# Mutational analysis of a minibinder against thylakoid lumenal 15 kDa protein 1

The target was the chloroplastic thylakoid lumenal 15 kDa protein 1 from Mesangiospermae.

Target sequence: MIAIAFKGGGPYGSEVTRGQDLSGRDFSGKTLIKQDFKTSILRQANFKGAKLLGASFFDADLTGADLSDADLRGADFSLANVTKANLTNANLEGAQTTGNTSFKGSIITGADFTDVPLRDDQREYLCKLADGVNSTTGNATRDTLFCN

Starting binder sequence: EVEITDEELDALLAQLEGVEVNPEGREQYRRAFARLAERGVTELNQLSREVDEDTGNFKVLYVGEAEDGTEIYLYARYRKRTDRFLVALEEVPQ

This is the structural model for those sequences.
């Protein structure tokens, strides 16, 4: 008999990161589950190996950010600028994107795009760059993008 | 290797207030609860719950503690437009 009790919510929240200029900030390896980075400027921020499950980057500027090895499952990149970012080995399973989300110039070697919504032109672009296998999920980047 | 029966799963899901779960989500939750049970988690504390009544989307976050003191987060997100769940665990050693 499995016994897991669910308790009601207390306050949840931590550092204010919405609408902030956090350029160059070092978040590497940090636990940032469901962290709110909406509308923040995060140019060249360091998220290497960060735990970003369910975090929001809605309308954020991640130009040149290091997201390598990050857990980005369910993260929200709607309207985000993810240009020239390092997504090497990132796990993006179920992450949200929009057609306005830009990945131009980004490194996606070993990234896992399982269940990420992409326009056909976004998918075609990423497929030209796709290479490698995600070390955590074991999925080849090309397979997660349905590349030929 | 912990197996969760349909009756046990129903009881656990009934505690998740206001959530109708499709077959895909049901199996994702089964896997998550099995892992939580394997790690000896007996209590999940809700950290946040967001429901968008206009779209039907929701997000919930819980945290529990494994026998060895590891915090384990349970994140669940439902997107109505696609009828897709993401139910994921993240283990955070202290």
């Amino acid at each position: 008999m499995i016994a897991i009790a669910f308790k009601g919510g207390g306050p949840y929240g931590s550092e204010v990161t919405r609408g902030q200029d956090l350029s160059g900030r070092d978040f590497s390896g940090k636990t940032l589950i469901k962290q709110d980075f909406k509308t923040s400027i995060l140019r060249q921020a360091n998220f290497k190996g960060a735990k970003l499950l369910g975090a929001s980057f809605f309308d954020a500027d991640l130009t040149g950010a290091d997201l390598s090895d990050a857990d980005l499952r369910g993260a929200d990149f709607s309207l985000a600028n993810v240009t020239k970012a390092n997504l090497t080995n990132a796990n993006l399973e179920g992450a949200q994107t929009t057609g306005n989300t830009s990945f131009k110039g980004s490194i996606i070697t070993g990234a896992d795009f399982t269940d990420v919504p992409l326009r056909d032109d976004q998918r075609e672009y990423l497929c030209k760059l796709a290479d490698g296998v995600n070390s955590t999920t074991g999925n080849a980047t090309r397979d997660t993008l349905f590349c030929n | 290797e912990v197996e969760i029966t349909d009756e046990e799963l129903d009881a656990l899901l009934a505690q998740l207030e206001g959530v109708e779960v499709n077959p895909e989500g049901r199996e994702q939750y089964r896997r998550a609860f099995a892992r939580l049970a394997e790690r000896g988690v007996t209590e999940l504390n809700q950290l946040s719950r967001e429901v968008d009544e206009d779209t039907g989307n929701f997000k919930v976050l819980y945290v529990g503690e494994a026998e060895d003191g590891t915090e384990i987060y349970l994140y669940a997100r439902y997107r109505k437009r696609t009828d897709r769940f993401l139910v994921a665990l993240e283990e955070v050693p202290q």

All structures and changes in binding were predicted by computation, and none was measured experimentally.

## Round 1

The starting binder, the first incumbent, received Leu47 to Phe and Leu61 to Met. Both strand leucines had touched target Tyr12, and Leu61 also met target Ile33 and Lys34. In predicted binding, the incumbent held a large advantage. The variant could not be placed reliably on the target, possibly because this shared patch suited the shape of leucine.

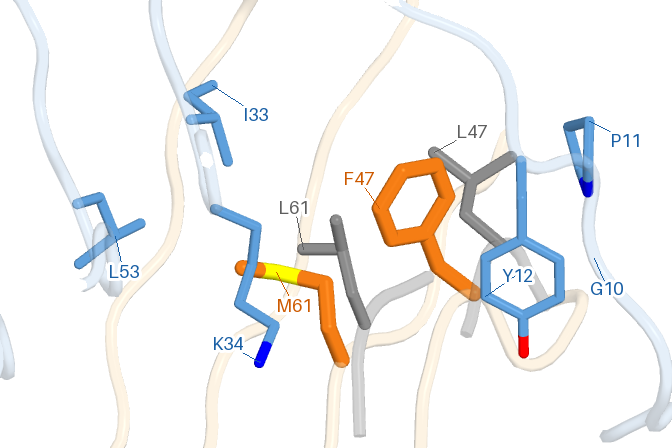
Binder Leu61 to Met and Leu47 to Phe, with old side chains in gray, new ones in orange, and target residues including Tyr12, Ile33 and Lys34 in blue. These views use one predicted model apiece and draw its polar contacts as dashes; only those that persist from model to model count as bonds in the text.

## Round 2

The binder's strands received Leu47 to Val, Tyr75 to Phe and Leu89 to Ile. Leu47 had contacted target Tyr12, Tyr75 had covered target Lys34, Leu53 and Gly54, and the Leu89 backbone had hydrogen-bonded to target Arg73. The variant showed poorer predicted binding and was dropped. No dependable complex emerged to explain the cost of these conservative changes.

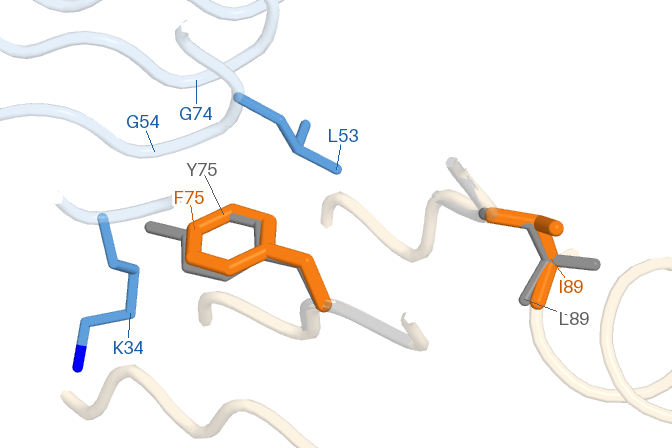
Binder Tyr75 to Phe and Leu89 to Ile, with target Lys34, Leu53, Gly54 and Gly74.

## Round 3

Binder Ile4 to Met altered a loop contact with target Ile2. It came with Glu90 to Trp in strand 4, where the glutamate had touched target Ile33 and formed salt bridges with target Lys51 and Arg73, close to the like charge of target Asp71. The modelled association was far weaker than the incumbent's. The binding geometry was uncertain, but tryptophan may have been too bulky for this site.

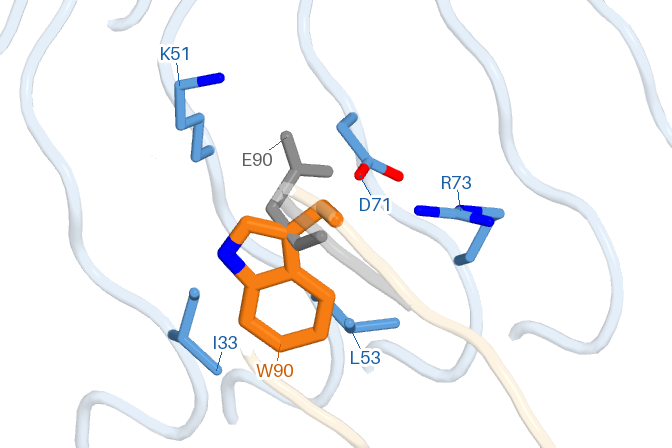
Binder Glu90 to Trp, superimposed on the incumbent's pose, with target Lys51, Asp71 and Arg73.

## Round 4

The binder mutations were Glu8 to Ala, Ser48 to Asp and Leu86 to Gly. Glu8, in helix 1, had touched target Met1 and hydrogen-bonded to the target Ile2 backbone. On the strands, Ser48 had hydrogen-bonded to target Lys34, and Leu86 had rested against target Arg73 and Glu93. Binding was predicted to worsen greatly, and the incumbent stood. No reliable arrangement was found; shortening two contacting side chains plausibly removed useful packing.

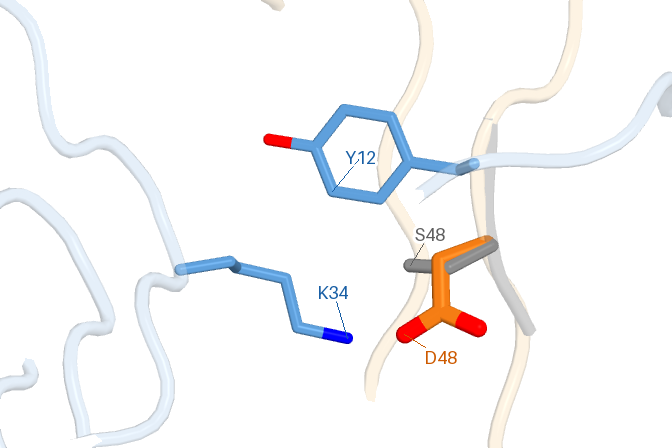
Binder Ser48 to Asp, overlaid on the incumbent's pose, with target Tyr12 and Lys34.

## Round 5

Binder Glu8 to Tyr and Glu90 to Lys replaced one acid beside target Met1 and Ile2 and another paired with target Lys51 and Arg73. The computed binding comparison strongly favored the incumbent. The variant's placement was unresolved. A lysine between two basic target residues would probably be repelled, and tyrosine may not have reproduced the hydrogen bond from Glu8.

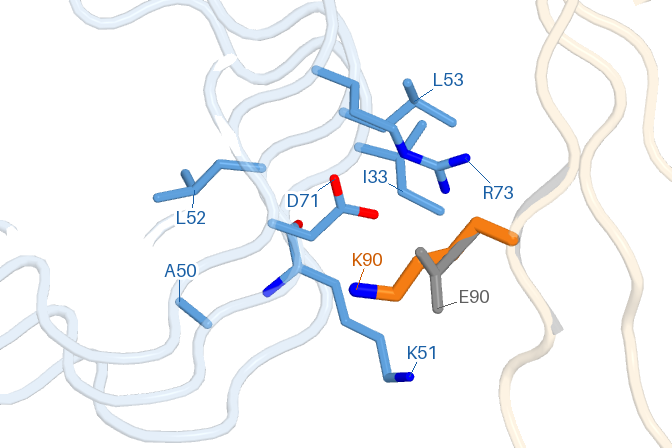
Binder Glu90 to Lys, set onto the incumbent's pose, with target Lys51, Asp71 and Arg73.

## Round 6

Binder Leu44 to Phe was paired with Lys59 to Leu. Leu44, in strand 1, had nestled against target Ile4 and Phe6 while sharing backbone hydrogen bonds with target Ala5 and Lys7; Lys59, in strand 2, had only grazed target Lys34. The variant showed much poorer predicted binding and was discarded. Its contacts could not be assigned, although a larger ring might have disturbed the backbone pairing.

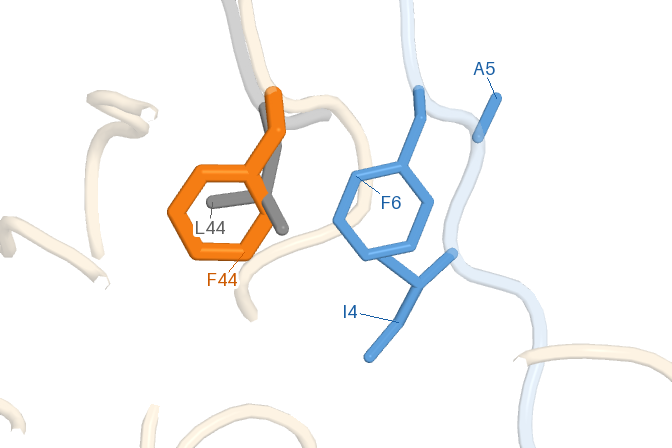
Binder Leu44 to Phe, with target Ile4, Ala5 and Phe6.

## Round 7

The binder received Leu61 to Ala, at the strand 2 contact with target Tyr12, Ile33 and Lys34, and Arg84 to Lys, at a strand 4 salt bridge with target Asp115. Attachment was expected to be far weaker than in the incumbent. The complex was poorly defined, and lost hydrophobic bulk at position 61 was one plausible cause.

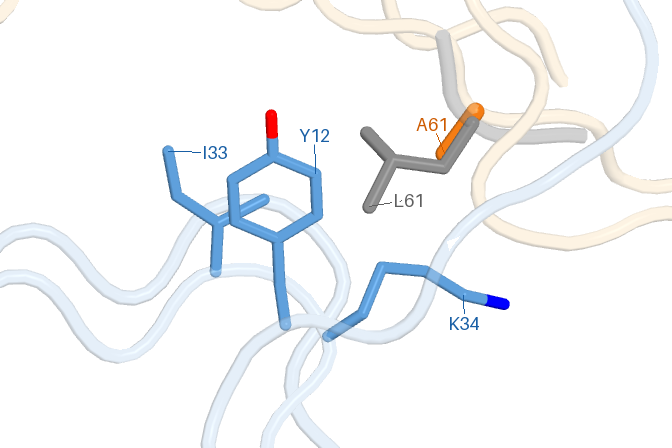
Binder Leu61 to Ala, with target Tyr12, Ile33 and Lys34.

## Round 8

Binder Arg79 to Phe accompanied Val92 to Asn. Arg79, in strand 3, had leaned on and hydrogen-bonded to target Gln96, whereas Val92, in strand 4, had brushed target Thr31, Ile33 and Lys51. Predicted binding worsened sharply, and neither mutation was kept. Without a trustworthy complex, the loss remained unexplained.

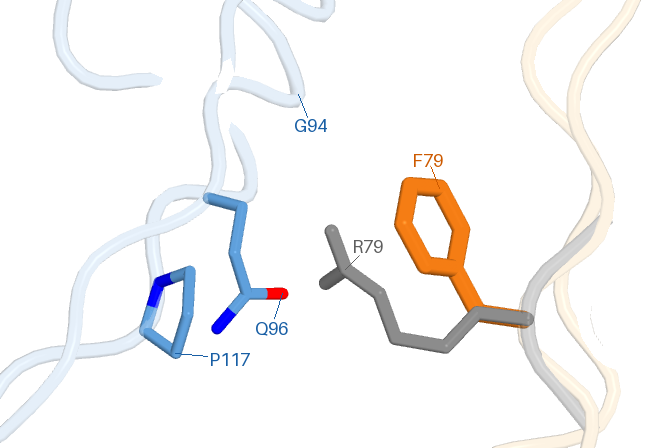
Binder Arg79 to Phe, superimposed on the incumbent's pose, with target Gly94, Gln96 and Pro117.

## Round 9

Binder Leu47 to Glu changed a contact with target Tyr12, and Tyr75 to Phe removed the hydroxyl from the ring lying over target Lys34, Leu53 and Gly54. The advantage in modelled binding went to the incumbent. Both new residues kept those partners, and binder Arg77 gained packing against target Gly94. However, binder Leu61 lost target Tyr12 and binder Arg79 stopped packing against target Gln96, suggesting a less favorable seating of the sheet.

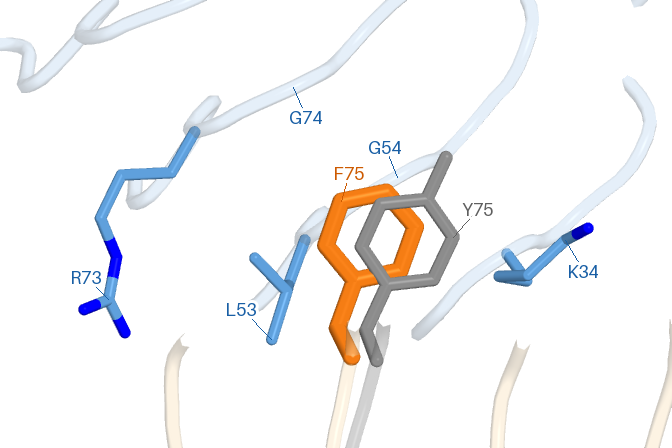
Binder Tyr75 to Phe, with target Lys34, Leu53 and Gly54.

## Round 10

Binder Ser48 to Trp replaced a hydrogen-bond partner of target Lys34, and Leu86 to Ile reshaped the contact with target Arg73 and Glu93. The variant showed far poorer computed binding and was set aside. It had no well-defined orientation on the target, perhaps because tryptophan could not fit in the space left by serine.

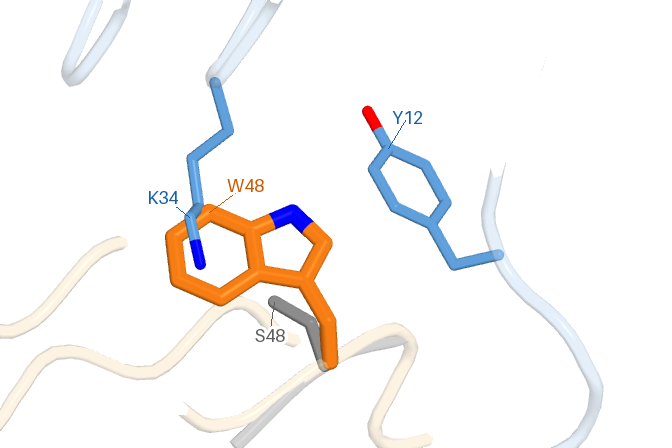
Binder Ser48 to Trp, overlaid on the incumbent's pose, with target Tyr12 and Lys34.

## Round 11

Binder Ser48 to Met and Arg84 to Pro replaced polar partners of target Lys34 and Asp115, respectively. The predicted interaction was much weaker than the incumbent's. New contacts could not be established. Methionine may have crowded the lysine, and proline, which lacks a backbone amide hydrogen, may have distorted strand 4.

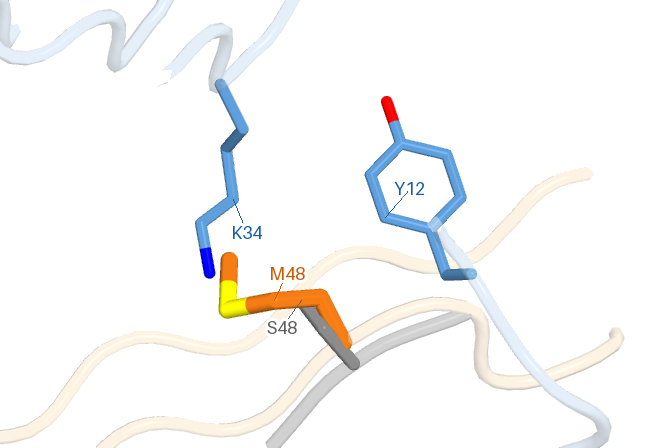
Binder Ser48 to Met, set onto the incumbent's pose, with target Tyr12 and Lys34.

## Round 12

The binder's strands received Glu43 to Gln, Leu47 to Val and Tyr62 to Phe, at positions touching target Lys7, Tyr12 and Phe6, respectively. Binding was computed to worsen, so the incumbent remained. All three replacements kept their partners, but binder Leu61 again parted from target Tyr12. As in round 9, this suggested that Leu47 helped to support that neighboring contact.

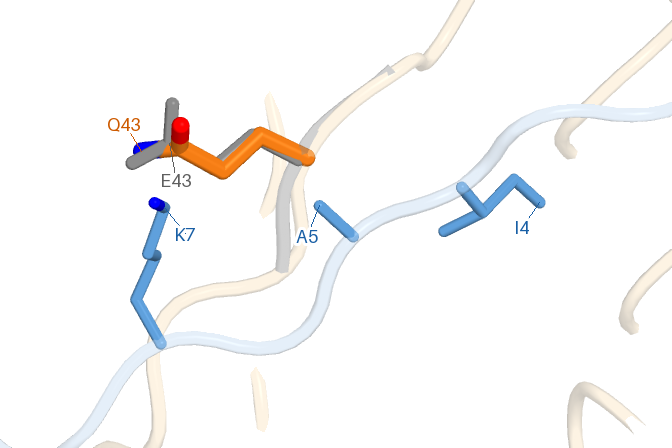
Binder Glu43 to Gln, with target Ile4, Ala5 and Lys7.

## Round 13

Binder Thr42 to Leu was combined with Asn45 to Tyr. Thr42, in a loop, had shared a backbone hydrogen bond with target Ala5, and Asn45, in strand 1, had lain against target Lys7. In predicted binding, the incumbent led by a wide margin. The variant's position was indeterminate; larger side chains may have hindered the close approach of the two backbones.

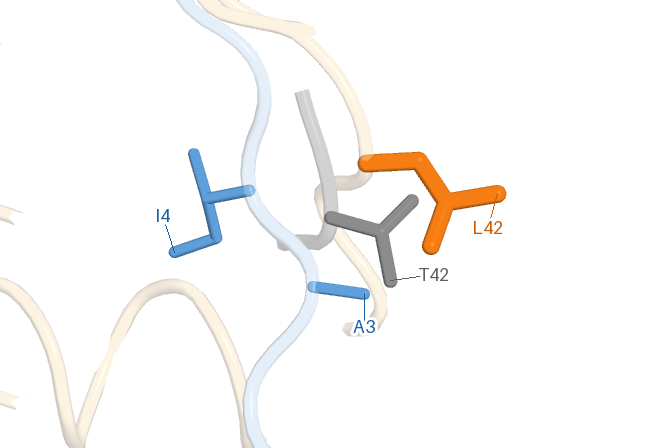
Binder Thr42 to Leu, with target Ala3 and Ile4.

## Round 14

The binder mutations were Val2 to Ile, Gln46 to Glu and Leu86 to Phe. Val2, in a loop, had touched target Ile2, Gln46 in strand 1 had paired with the target Lys7 backbone, and Leu86 had met target Arg73 and Glu93. The variant showed far better predicted binding and became the incumbent.

Binder Ile2 still touched target Ile2, Glu46 added a backbone hydrogen bond with target Gly9, and Phe86 extended its packing to target Gly74 and Gly94. Binder Arg77 gained hydrogen bonds to target Gln96 and the target Gly74 backbone, and binder Ser48 gained packing against target Lys34. Binder Arg79 lost its hold on target Gln96, and binder Arg84 its salt bridge with target Asp115. A flat ring plausibly suited the backbone exposed at the glycines, although no mutation was tested alone.

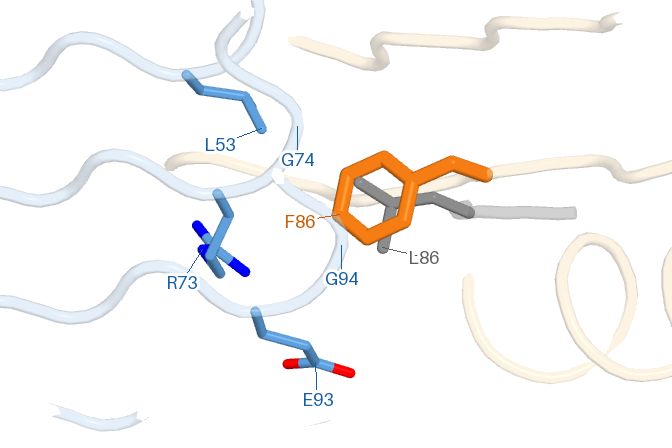
Binder Leu86 to Phe, with target Arg73, Gly74, Glu93 and Gly94.

## Round 15

The new incumbent received Glu8 to Arg, Val41 to Glu and Glu50 to Trp. Glu8 had hydrogen-bonded to the target Ile2 backbone, Val41 in a loop had skimmed target Ile4, and Glu50 in strand 1 had formed a salt bridge with target Lys34. The modelled association was far weaker than the incumbent's. No credible complex was obtained, possibly because neither glutamate's polar interaction could be reproduced.

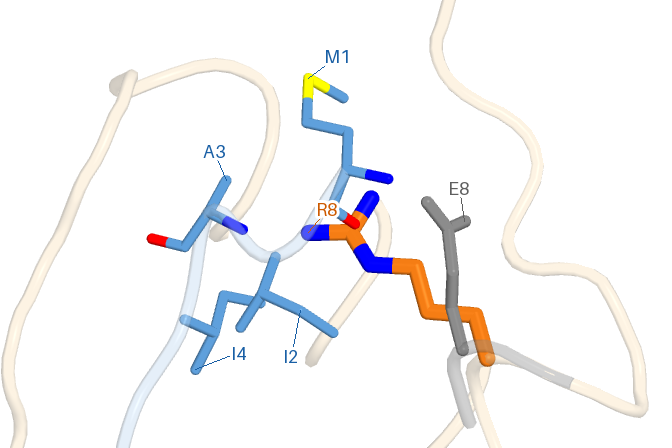
Binder Glu8 to Arg, with target Met1, Ile2, Ala3 and Ile4.

## Round 16

The binder received Ile2 to Thr, Leu61 to Ser and Tyr62 to Ile. Binder Ile2 had contacted target Ile2, Leu61 had spanned target Tyr12, Ile33 and Lys34, and Tyr62 had adjoined target Phe6. Predicted binding deteriorated greatly, and the incumbent was retained. The geometry was unreliable, but smaller side chains probably covered these largely nonpolar surfaces less well.

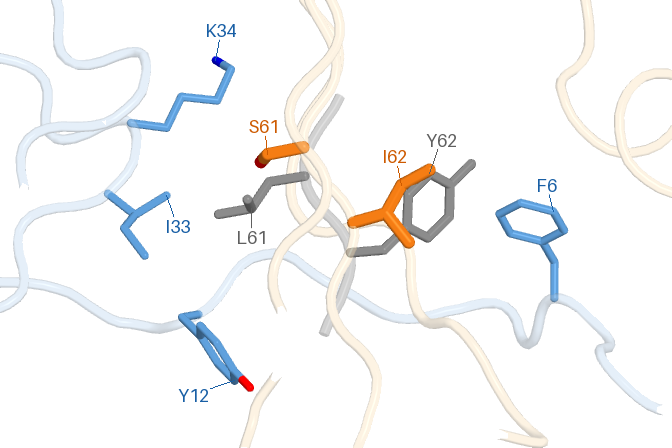
Binder Leu61 to Ser and Tyr62 to Ile, with target Phe6, Tyr12, Ile33 and Lys34.

## Round 17

Binder helix 1 received Glu7 to Trp and Glu8 to Asp. Glu7 had no persistent target partner, whereas Glu8 had touched target Ile2 and hydrogen-bonded to its backbone. The computed binding comparison favored the incumbent. Neither new residue engaged the target consistently. Binder Ile4 also lost target Ile2, and binder Gln15 lost its hydrogen bonds to the backbone of target Ile4 and Phe6. Aspartate may have been too short to secure the target's N-terminal segment.

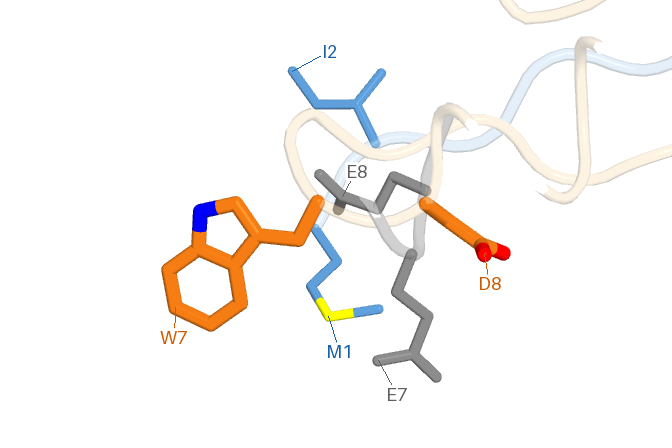
Binder Glu8 to Asp and Glu7 to Trp, with target Met1 and Ile2.

## Round 18

Binder Arg79 to Asp was paired with Glu90 to Ala. Arg79 had retained only marginal contact with target Gln96, while Glu90 had touched target Ile33 and bridged target Lys51 and Arg73 near target Asp71. The variant showed better predicted binding and became the incumbent.

Asp79 made no lasting contact, and Ala90 only grazed target Ile33, Leu53 and Arg73. Binder Lys59 gained a salt bridge with target Asp76, while binder Arg77 lost its hydrogen bond to target Gln96. The new ion pair and reduced repulsion near target Asp71 may have outweighed the lost bridges, but the two mutations' effects could not be separated.

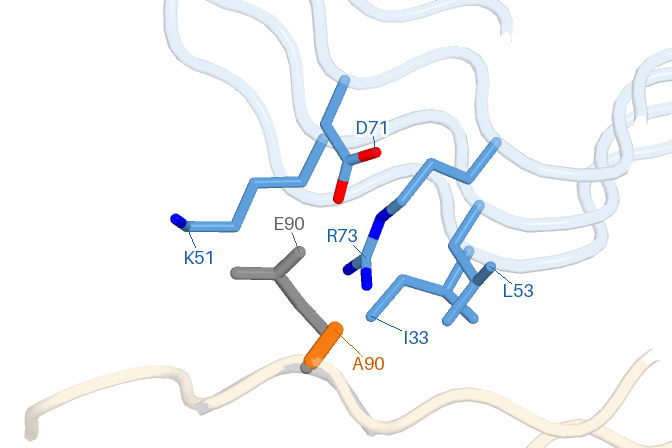
Binder Glu90 to Ala, with target Ile33, Lys51, Leu53, Asp71 and Arg73.

## Final design

The round 18 variant was the best overall, with predicted binding far better than at the start. It carried Val2 to Ile, Gln46 to Glu, Arg79 to Asp, Leu86 to Phe and Glu90 to Ala. In its confidently modelled interface, binder Ile2 was no longer a steady contact, and binder Glu46 paired only with target Lys7.

Final binder sequence: EIEITDEELDALLAQLEGVEVNPEGREQYRRAFARLAERGVTELNELSREVDEDTGNFKVLYVGEAEDGTEIYLYARYDKRTDRFFVALAEVPQ

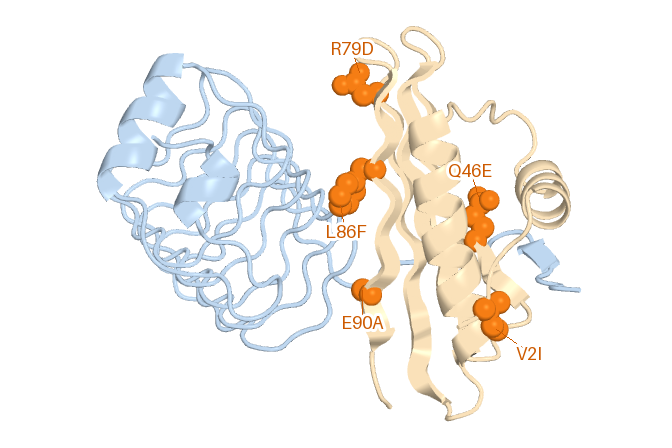
The whole final complex, with the target in pale blue, the binder in pale orange and side chains differing from the start as orange spheres.

## What the predictions favored

The predictions favored a binder that held the target's N-terminal segment through both backbone and side chains. Binder Thr42, Leu44 and Glu46 paired with the backbone of target Ala5 and Lys7, while the long polar side chains of binder Glu8 and Gln15 supplied further hydrogen bonds. Binder Ile4, Leu12, Leu16, Phe33, Ala37, Leu44 and Tyr62 provided nonpolar cover for target Ile2, Ile4 and Phe6.

Across the binder's sheet, the preferred residues were leucines at 47 and 61 against target Tyr12, tyrosine at 75 over target Leu53 and Gly54, and a small hydrogen-bonding Ser48 with an acidic Glu50 beside target Lys34. The predicted gains came with an aromatic ring at binder position 86, over target Gly74 and Gly94, and a small neutral residue at binder position 90. The salt bridges from binder Arg84 and Glu90 appeared dispensable.

The predictions disfavored binders with Glu8, Leu47 or Leu61 replaced, added bulk at 42, 44, 45 or 48, glycine or isoleucine at 86, or a large or positive side chain at 90. Because every round combined mutations, these preferences for individual positions remained inferences.